Edits to a nanobody against a BolA family regulator

The target was a BolA family transcriptional regulator from Alphaproteobacteria.

Target sequence: MSAMAAAIETKLREAFAPQSLIVRDVSANHAGHAGARPGGQTHFEVEIACAAFNGLNRLAMHRAVMGQLDDEFAGTLHALNIKAKGVTED

Starting nanobody, numbered sequentially along the chain: QVQLVESGGGSVQAGGSLRLSCAASGYTSLIIAMAWFRQAPGKGDERVAVIITRSGKTNYADSVKGRFTISQDNAKNTVYLQMNSLKPEDTALYYCASAPLEGNNVEYDNWGQGTQVTVSS

Backbone model:
Amino acid sequence: MSAMAAAIETKLREAFAPQSLIVRDVSANHAGHAGARPGGQTHFEVEIACAAFNGLNRLAMHRAVMGQLDDEFAGTLHALNIKAKGVTED
Amino acid sequence: QVQLVESGGGSVQAGGSLRLSCAASGYTSLIIAMAWFRQAPGKGDERVAVIITRSGKTNYADSVKGRFTISQDNAKNTVYLQMNSLKPEDTALYYCASAPLEGNNVEYDNWGQGTQVTVSS
């Protein structure tokens, strides 16, 4: 697990205790784009499902996730795709 | 549709100061972060400063820490770069960039034309 992936995972697990969390480094898919760097760790996808998101709309869920990752986005994280949902099976 | 317009570049003697501005217009999305990049002759692009617009959190490249300060005016969607104690190695084309939330993505998608900063010894 890359250092950036580990940082994202740690912060989101501590903040939300998610029922599921997947953090993927997708930097290779964006090679040659502005902001891309050799060695990757600049482009990530996050899939997260947690009860804390129940009742939130998409913007609110994105704001909650982004609020935990200010340090990372101020660092080398250049792009983040967030697929967030509540745990709505009840 | 989003446009970023830089201003404030120019020539200055070493030790001098300049203030760059980047005005953003045409938004249909929330801006998450704004940053200043520079490209010096013989070097790749370097992000010199970033600000997270909601929290005001900032970060700087080691090469400019203590000399450059990024700030924002949220009401105007404008960011500034105060550059003090300028050195000849700060000579570069300076670009601003914005990272909006679009769909599920936050990514630096919008770039200005750049403004030239030249520091003579």

All structures and outcomes described here were computed, and none was measured in an experiment.

The first variant, I52N in CDR2, ranked lower than the starting design, which remained the baseline. Ile52 had rested against Asp70, Phe73 and Ala74 in a helical stretch of the target. With asparagine, the binder could not be placed reliably, so its new contacts were unknown. A polar amide was probably a poor cover for the nonpolar surface of Phe73 and Ala74.

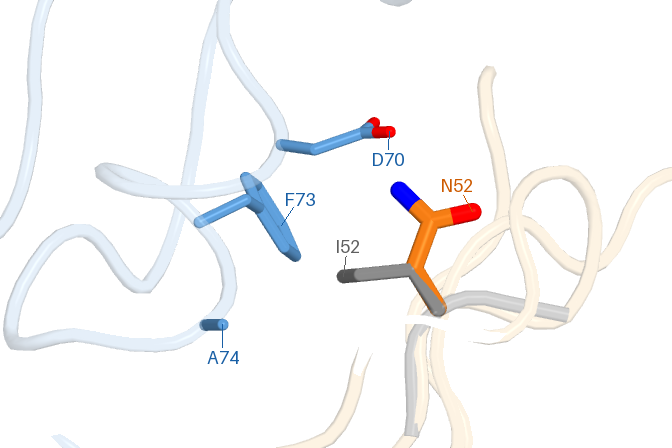
I52N laid onto the earlier design's pose, with the old side chain in gray, the new one in orange and target residues Asp70, Phe73 and Ala74 in blue. In every panel, a dashed line is a polar contact in that particular model; a bond that most other predictions lack is treated as absent in the text.

I32V in CDR1 left predicted binding about the same and was not kept. Both isoleucine and the smaller valine only grazed target Met66. Elsewhere, binder Arg54 traded its contact with the like-charged target Arg63 for a salt bridge to Asp70, a seemingly favorable exchange that brought no net gain.

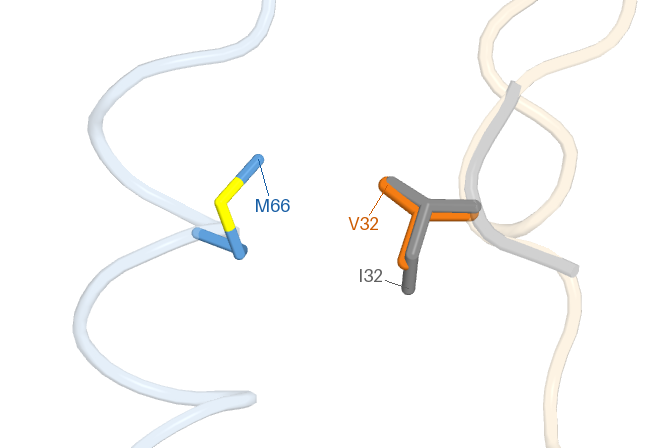
I32V beside target Met66.

L101A in CDR3 was predicted to be damaging. Leu101 had lain against target His62, and the alanine variant gave no dependable binding geometry. Cutting the side chain back to a methyl group may have removed packing that helped seat the loop on the target helix.

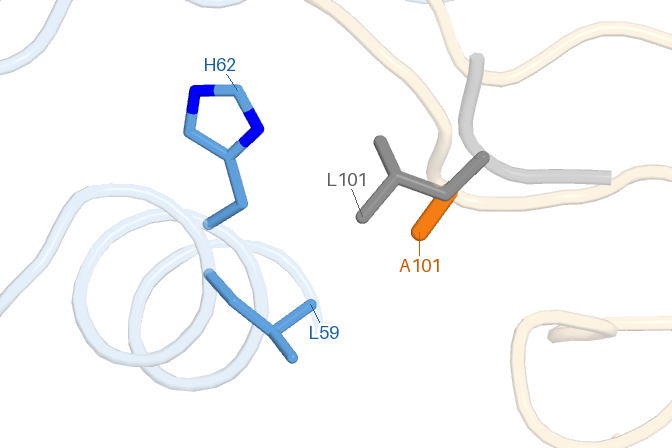
L101A with target Leu59 and His62.

L30S in CDR1 was predicted to be tolerated, with no gain to change the baseline. Leu30 had brushed target Leu59 and Arg63, and serine kept only a faint contact with Arg63. Binder Val106 picked up target Met66, while binder Asn104 lost its hydrogen bond to target His62. Position 30 appeared peripheral enough to accept a small polar residue.

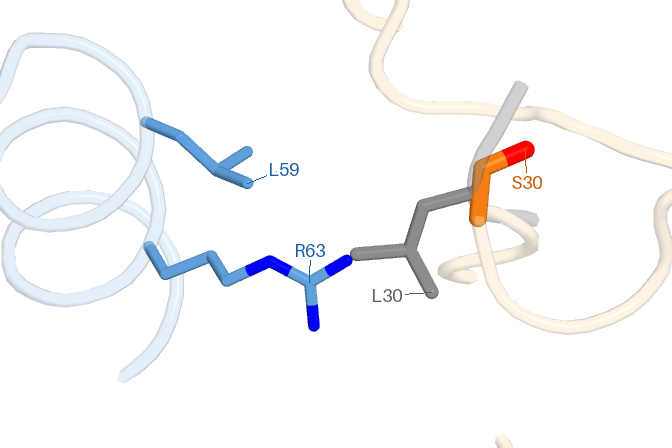
L30S near target Leu59 and Arg63.

The variant L30S+N104G+Y108R was a poorer predicted binder. In the baseline's CDR3, Asn104 had hydrogen-bonded to target His62 and met Ile82 through both packing and a backbone hydrogen bond, while Tyr108 had leaned on target Phe73 and His78. No reliable complex emerged after the edits. Since L30S alone had been tolerated, the CDR3 edits were the likelier cause. Glycine could loosen the loop, and arginine would put a charge against aromatic rings, but their effects were not separated.

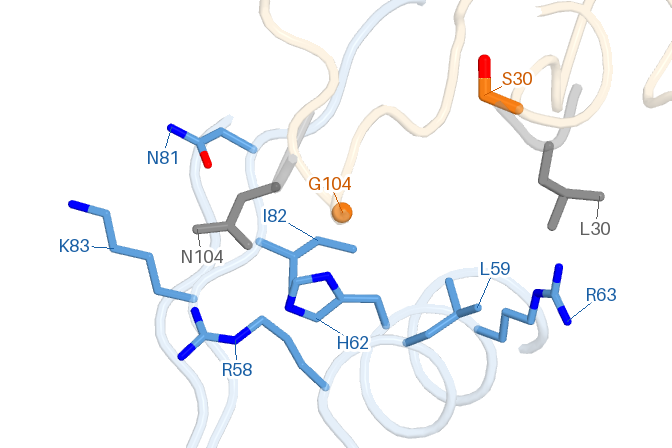
N104G and L30S with target Arg58, Leu59, His62, Arg63, Asn81, Ile82 and Lys83.

A99M in CDR3 ranked higher and became the baseline. Alanine and methionine both contacted target Phe73, but the longer, flexible side chain plausibly filled the space beside the ring more fully. Binder Ile32 gained packing with target Met66, binder Lys57 with target Ala74, and framework Arg47 formed a hydrogen bond to the Phe73 backbone. The improvement came despite the loss of contacts from binder Ala33, Arg54 and Asn104 to target Phe73, Arg63 and His62, respectively.

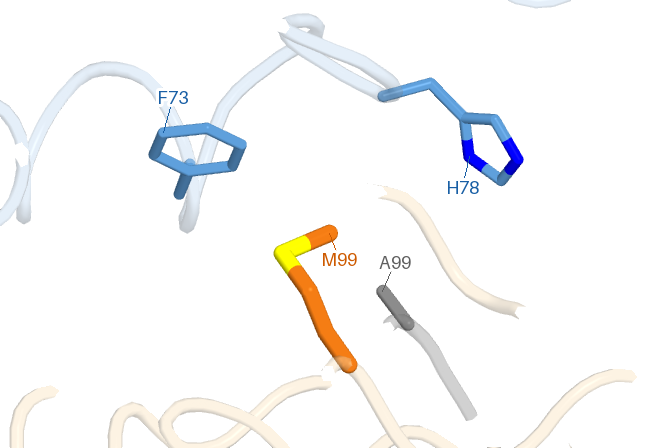
A99M with target Phe73 and His78.

G103R in CDR3 ranked level with the new baseline and was not carried forward. Either residue made a backbone hydrogen bond to target His62. That bond needs no particular side chain, which may explain why so large a substitution mattered so little.

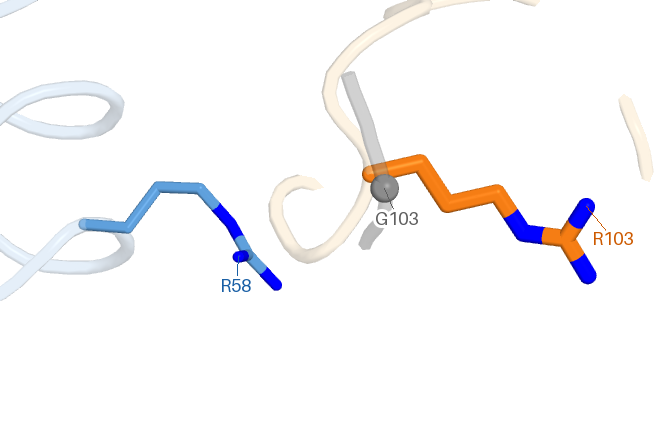
G103R near target Arg58.

Predicted binding was weaker for V50F+S55T+L101R. In the baseline, CDR2 residue Val50 had touched target Ala74, and Ser55 had hydrogen-bonded to target Asp70. Binder Leu101 had nestled among target Leu59, His62, Arg63 and Met66. The variant's placement was too uncertain to read contacts from. Crowding by phenylalanine or repulsion between the new arginine and target Arg63 was possible, though no single edit could be blamed.

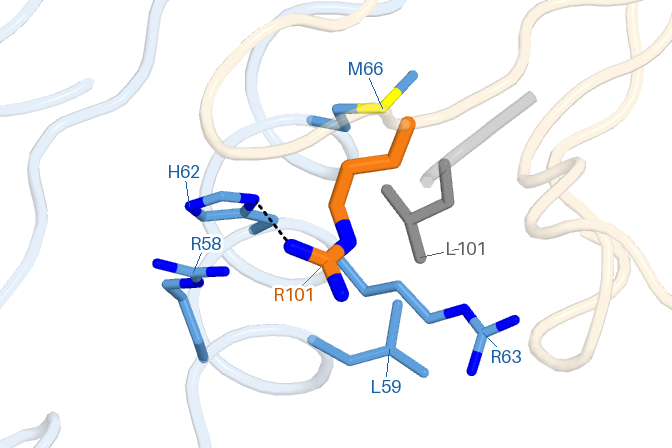
L101R with target Arg58, Leu59, His62, Arg63 and Met66.

I32V+I52V+E107S, with one edit in each CDR, ranked far higher and became the baseline. Val32 kept the contact with target Met66 and added Phe73. Val52 stayed on Phe73 and exchanged the charged Asp70 for Ala74, a better match for a nonpolar side chain. Ser107 sat against target Ala79 as glutamate had, but without a charge. Binder Met99 also reached target His78 and Asn104 regained its bond to His62, while binder Arg47, Leu101 and Gly103 each lost a contact.

The smaller side chains may have let the loops settle more snugly around Phe73. I32V alone had been neutral on an earlier baseline, and the gain could be credited only to the combination.

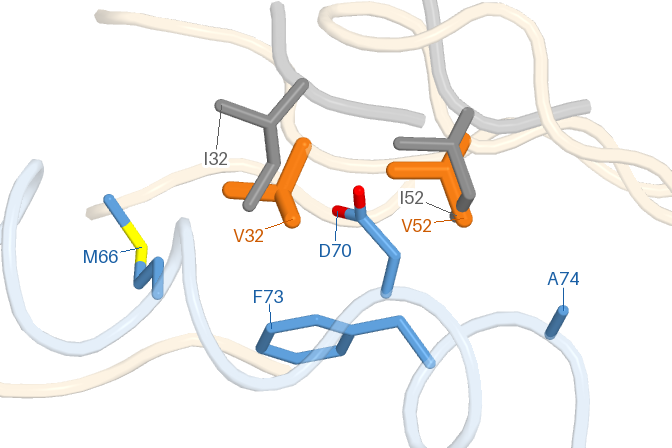
I52V and I32V with target Met66, Asp70, Phe73 and Ala74.

V106I in CDR3 was expected to reduce affinity. The backbone hydrogen bond with target Leu80 survived, but the side chain now met Met66 instead of Phe73. Binder Val32 also lost Phe73, Met99 lost target His78, and Asn104 lost its bond to target His62. One extra carbon seemed enough to disturb a closely fitted cluster.

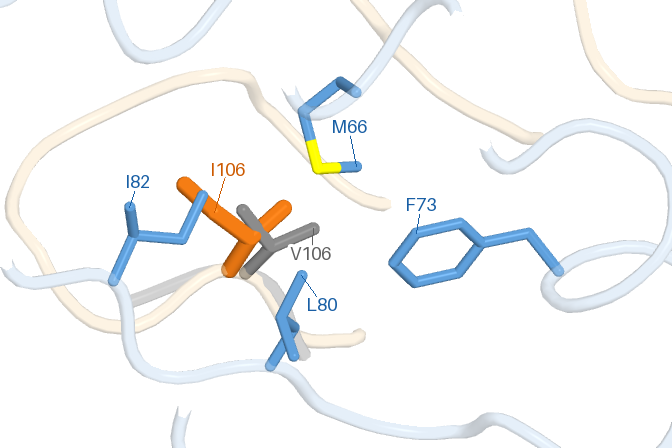
V106I among target Met66, Phe73, Leu80 and Ile82.

L30I+K57S+N59K gave a much poorer predicted binder. In CDR2, Lys57 had stretched along target Asp70, Asp71 and Ala74 and formed a salt bridge with Asp71, whereas serine scarcely reached Asp70. Lys59 kept the packing against target Ala74 but lacked the hydrogen bond that Asn59 had made to its backbone. Ile30 added target Leu59 to the existing contact with Arg63. The lost polar interactions in CDR2 were the likeliest explanation, although the edits were not tested separately.

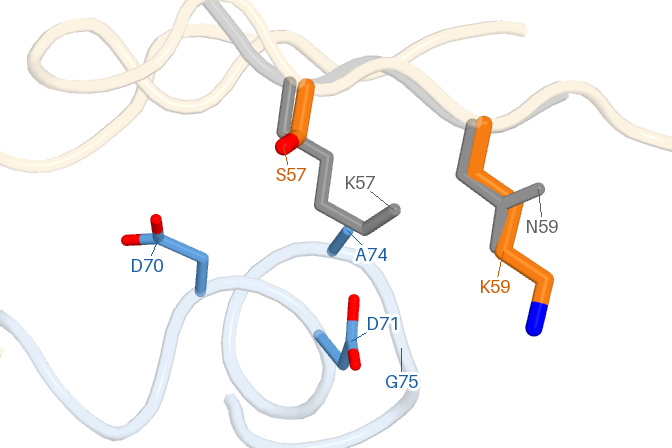
N59K and K57S with target Asp70, Asp71, Ala74 and Gly75.

P100V in CDR3 was predicted to be advantageous and joined the baseline. Neither proline nor valine made a lasting contact with the target, so direct packing did not explain the result. Elsewhere, binder Ser29 gained a backbone hydrogen bond to target Arg63 as Leu30 lost its contact there, and binder Val106 added target Met66. Removing the backbone constraint of proline may have allowed the loops to adjust.

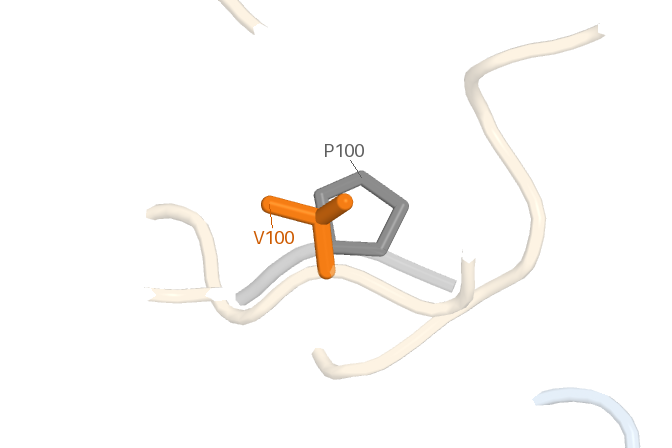
P100V, with no target residue close enough to be drawn.

With M99R in CDR3, predicted binding was far weaker. Met99 had bridged target Phe73 and His78, and the arginine variant yielded no trustworthy arrangement of the two chains. Both side chains are long, so this result and A99M together suggested that the site favored nonpolar bulk and could not readily bury a charge.

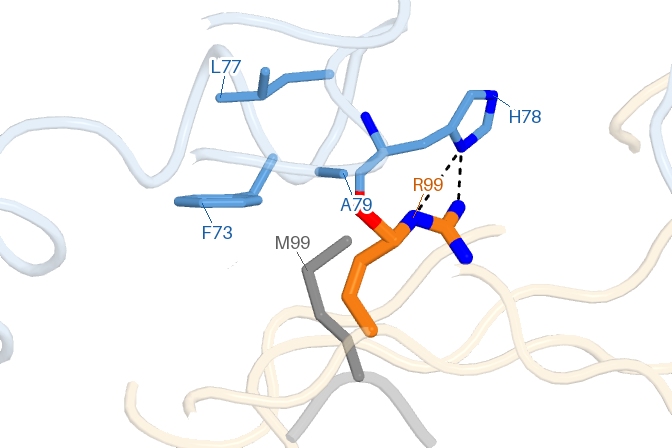
M99R with target Phe73, Leu77, His78 and Ala79.

L101M in CDR3 ranked lower than the baseline. Leucine had been resting on target His62, whereas methionine lay against Leu59 and Met66. Binder Asn104 now pressed against His62 but no longer hydrogen-bonded to it. Hydrophobic character alone was apparently not enough at position 101.

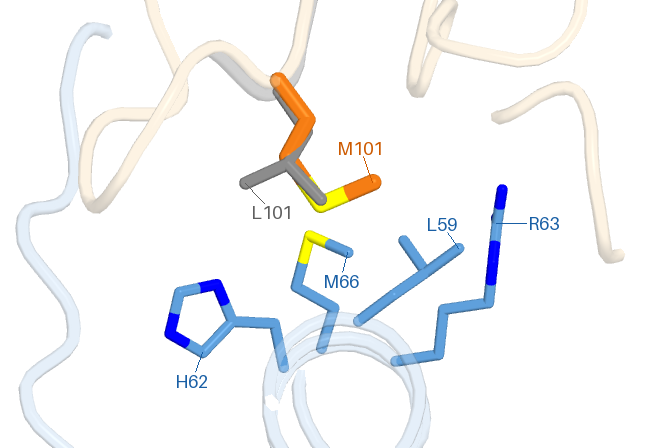
L101M with target Leu59, His62, Arg63 and Met66.

L101I, at the same position, was also expected to reduce affinity. Isoleucine contacted target Leu59, Arg63 and Met66 but not His62. Binder Asn104 again swapped its His62 hydrogen bond for packing, and a backbone bond from binder Gly103 to His62 did not make up the difference. Because the two residues are isomers, the result pointed to the shape of leucine rather than its size.

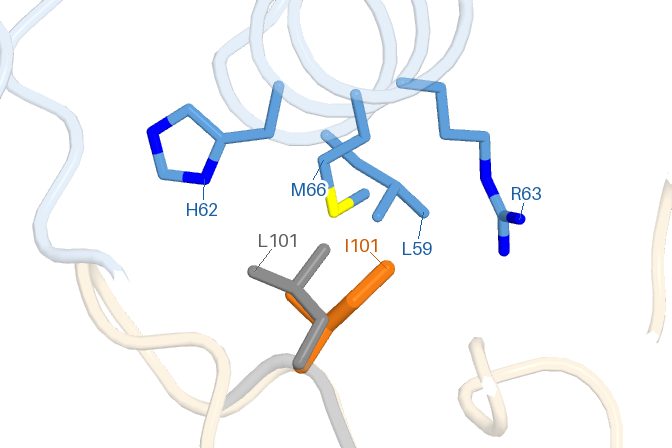
L101I with target Leu59, His62, Arg63 and Met66.

L101R+N105D+S107F, all in CDR3, was predicted to be damaging. Arg101 touched target Leu59 and His62 and hydrogen-bonded to the latter, but it brought a positive charge close to target Arg58. Asp105 preserved the hydrogen bond to target Asn81, and Phe107 the contact with target Ala79. Farther away, binder Ser29 and Arg54 lost their hydrogen bonds to target Arg63 and Gly67, respectively. Charge repulsion may have contributed, but its share could not be separated from the other edits.

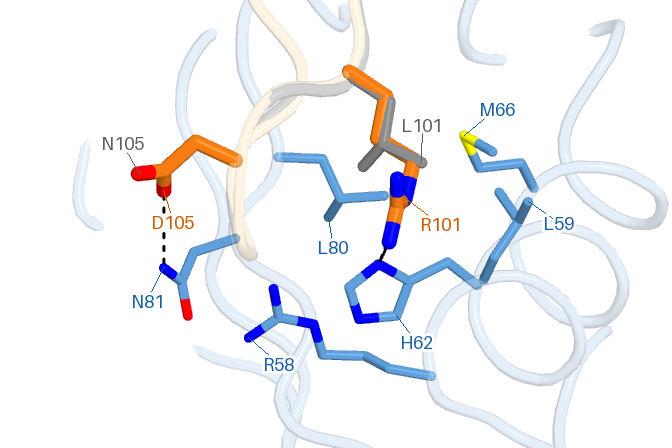
L101R and N105D with target Arg58, Leu59, His62, Met66, Leu80 and Asn81.

K57E in CDR2 made a poorer predicted binder. Glutamate still lay against target Asp71 and Ala74, but the salt bridge to Asp71 gave way to a pair of neighboring negative charges. Binder Ser55 also lost its hydrogen bond to target Asp70. New contacts, including a hydrogen bond from framework Arg47 to target His78, did not compensate. The result supported a preference for positive charge opposite this acidic patch.

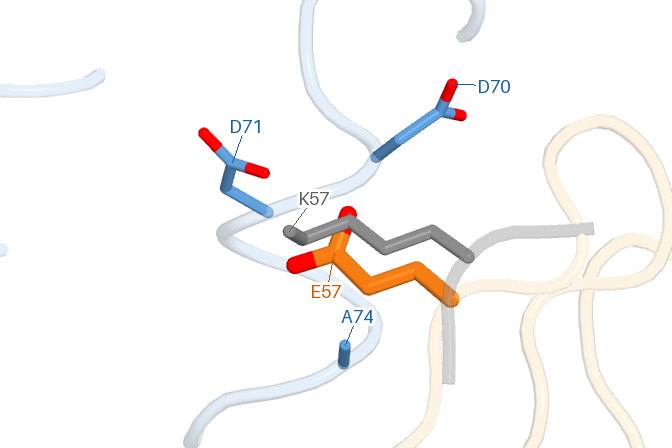
K57E with target Asp70, Asp71 and Ala74.

The best design overall carried I32V+I52V+A99M+P100V+E107S. It ranked far higher than the starting nanobody, and its interface was predicted with moderate confidence.

Final sequence: QVQLVESGGGSVQAGGSLRLSCAASGYTSLIVAMAWFRQAPGKGDERVAVIVTRSGKTNYADSVKGRFTISQDNAKNTVYLQMNSLKPEDTALYYCASMVLEGNNVSYDNWGQGTQVTVSS

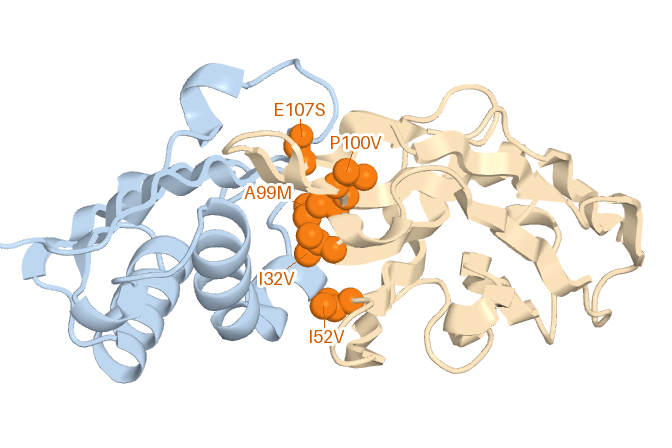
The whole final complex, with the target in pale blue, the binder in pale orange and the side chains that differ from the start as orange spheres.

The predictions favored a closely fitted nonpolar cluster around target Phe73 and its neighbors Met66, Ala74 and His78. On the binder, this meant methionine at 99 and valine at 106, with valines at 32 and 52 and serine at 107 supported only as a group. Beside the cluster, the favored designs met target Asp70 and Asp71 with positive charges and hydrogen bond donors, most clearly Lys57, accompanied by Arg54 and Ser55. Binder Asn59 and Arg47 bonded to the adjacent target backbone.

In CDR3, the predictions preferred leucine at 101, against target His62, to every replacement tried, and valine to proline at 100. Binder residues 104, 106 and 108 formed backbone hydrogen bonds with target Ile82, Leu80 and His78, a strand-like pairing that appeared worth preserving. Binder positions 30 and 103 accepted the single edits tried there. The predictions argued against arginine at 99, asparagine at 52, the bulkier isoleucine at 106 and a negative charge at 57.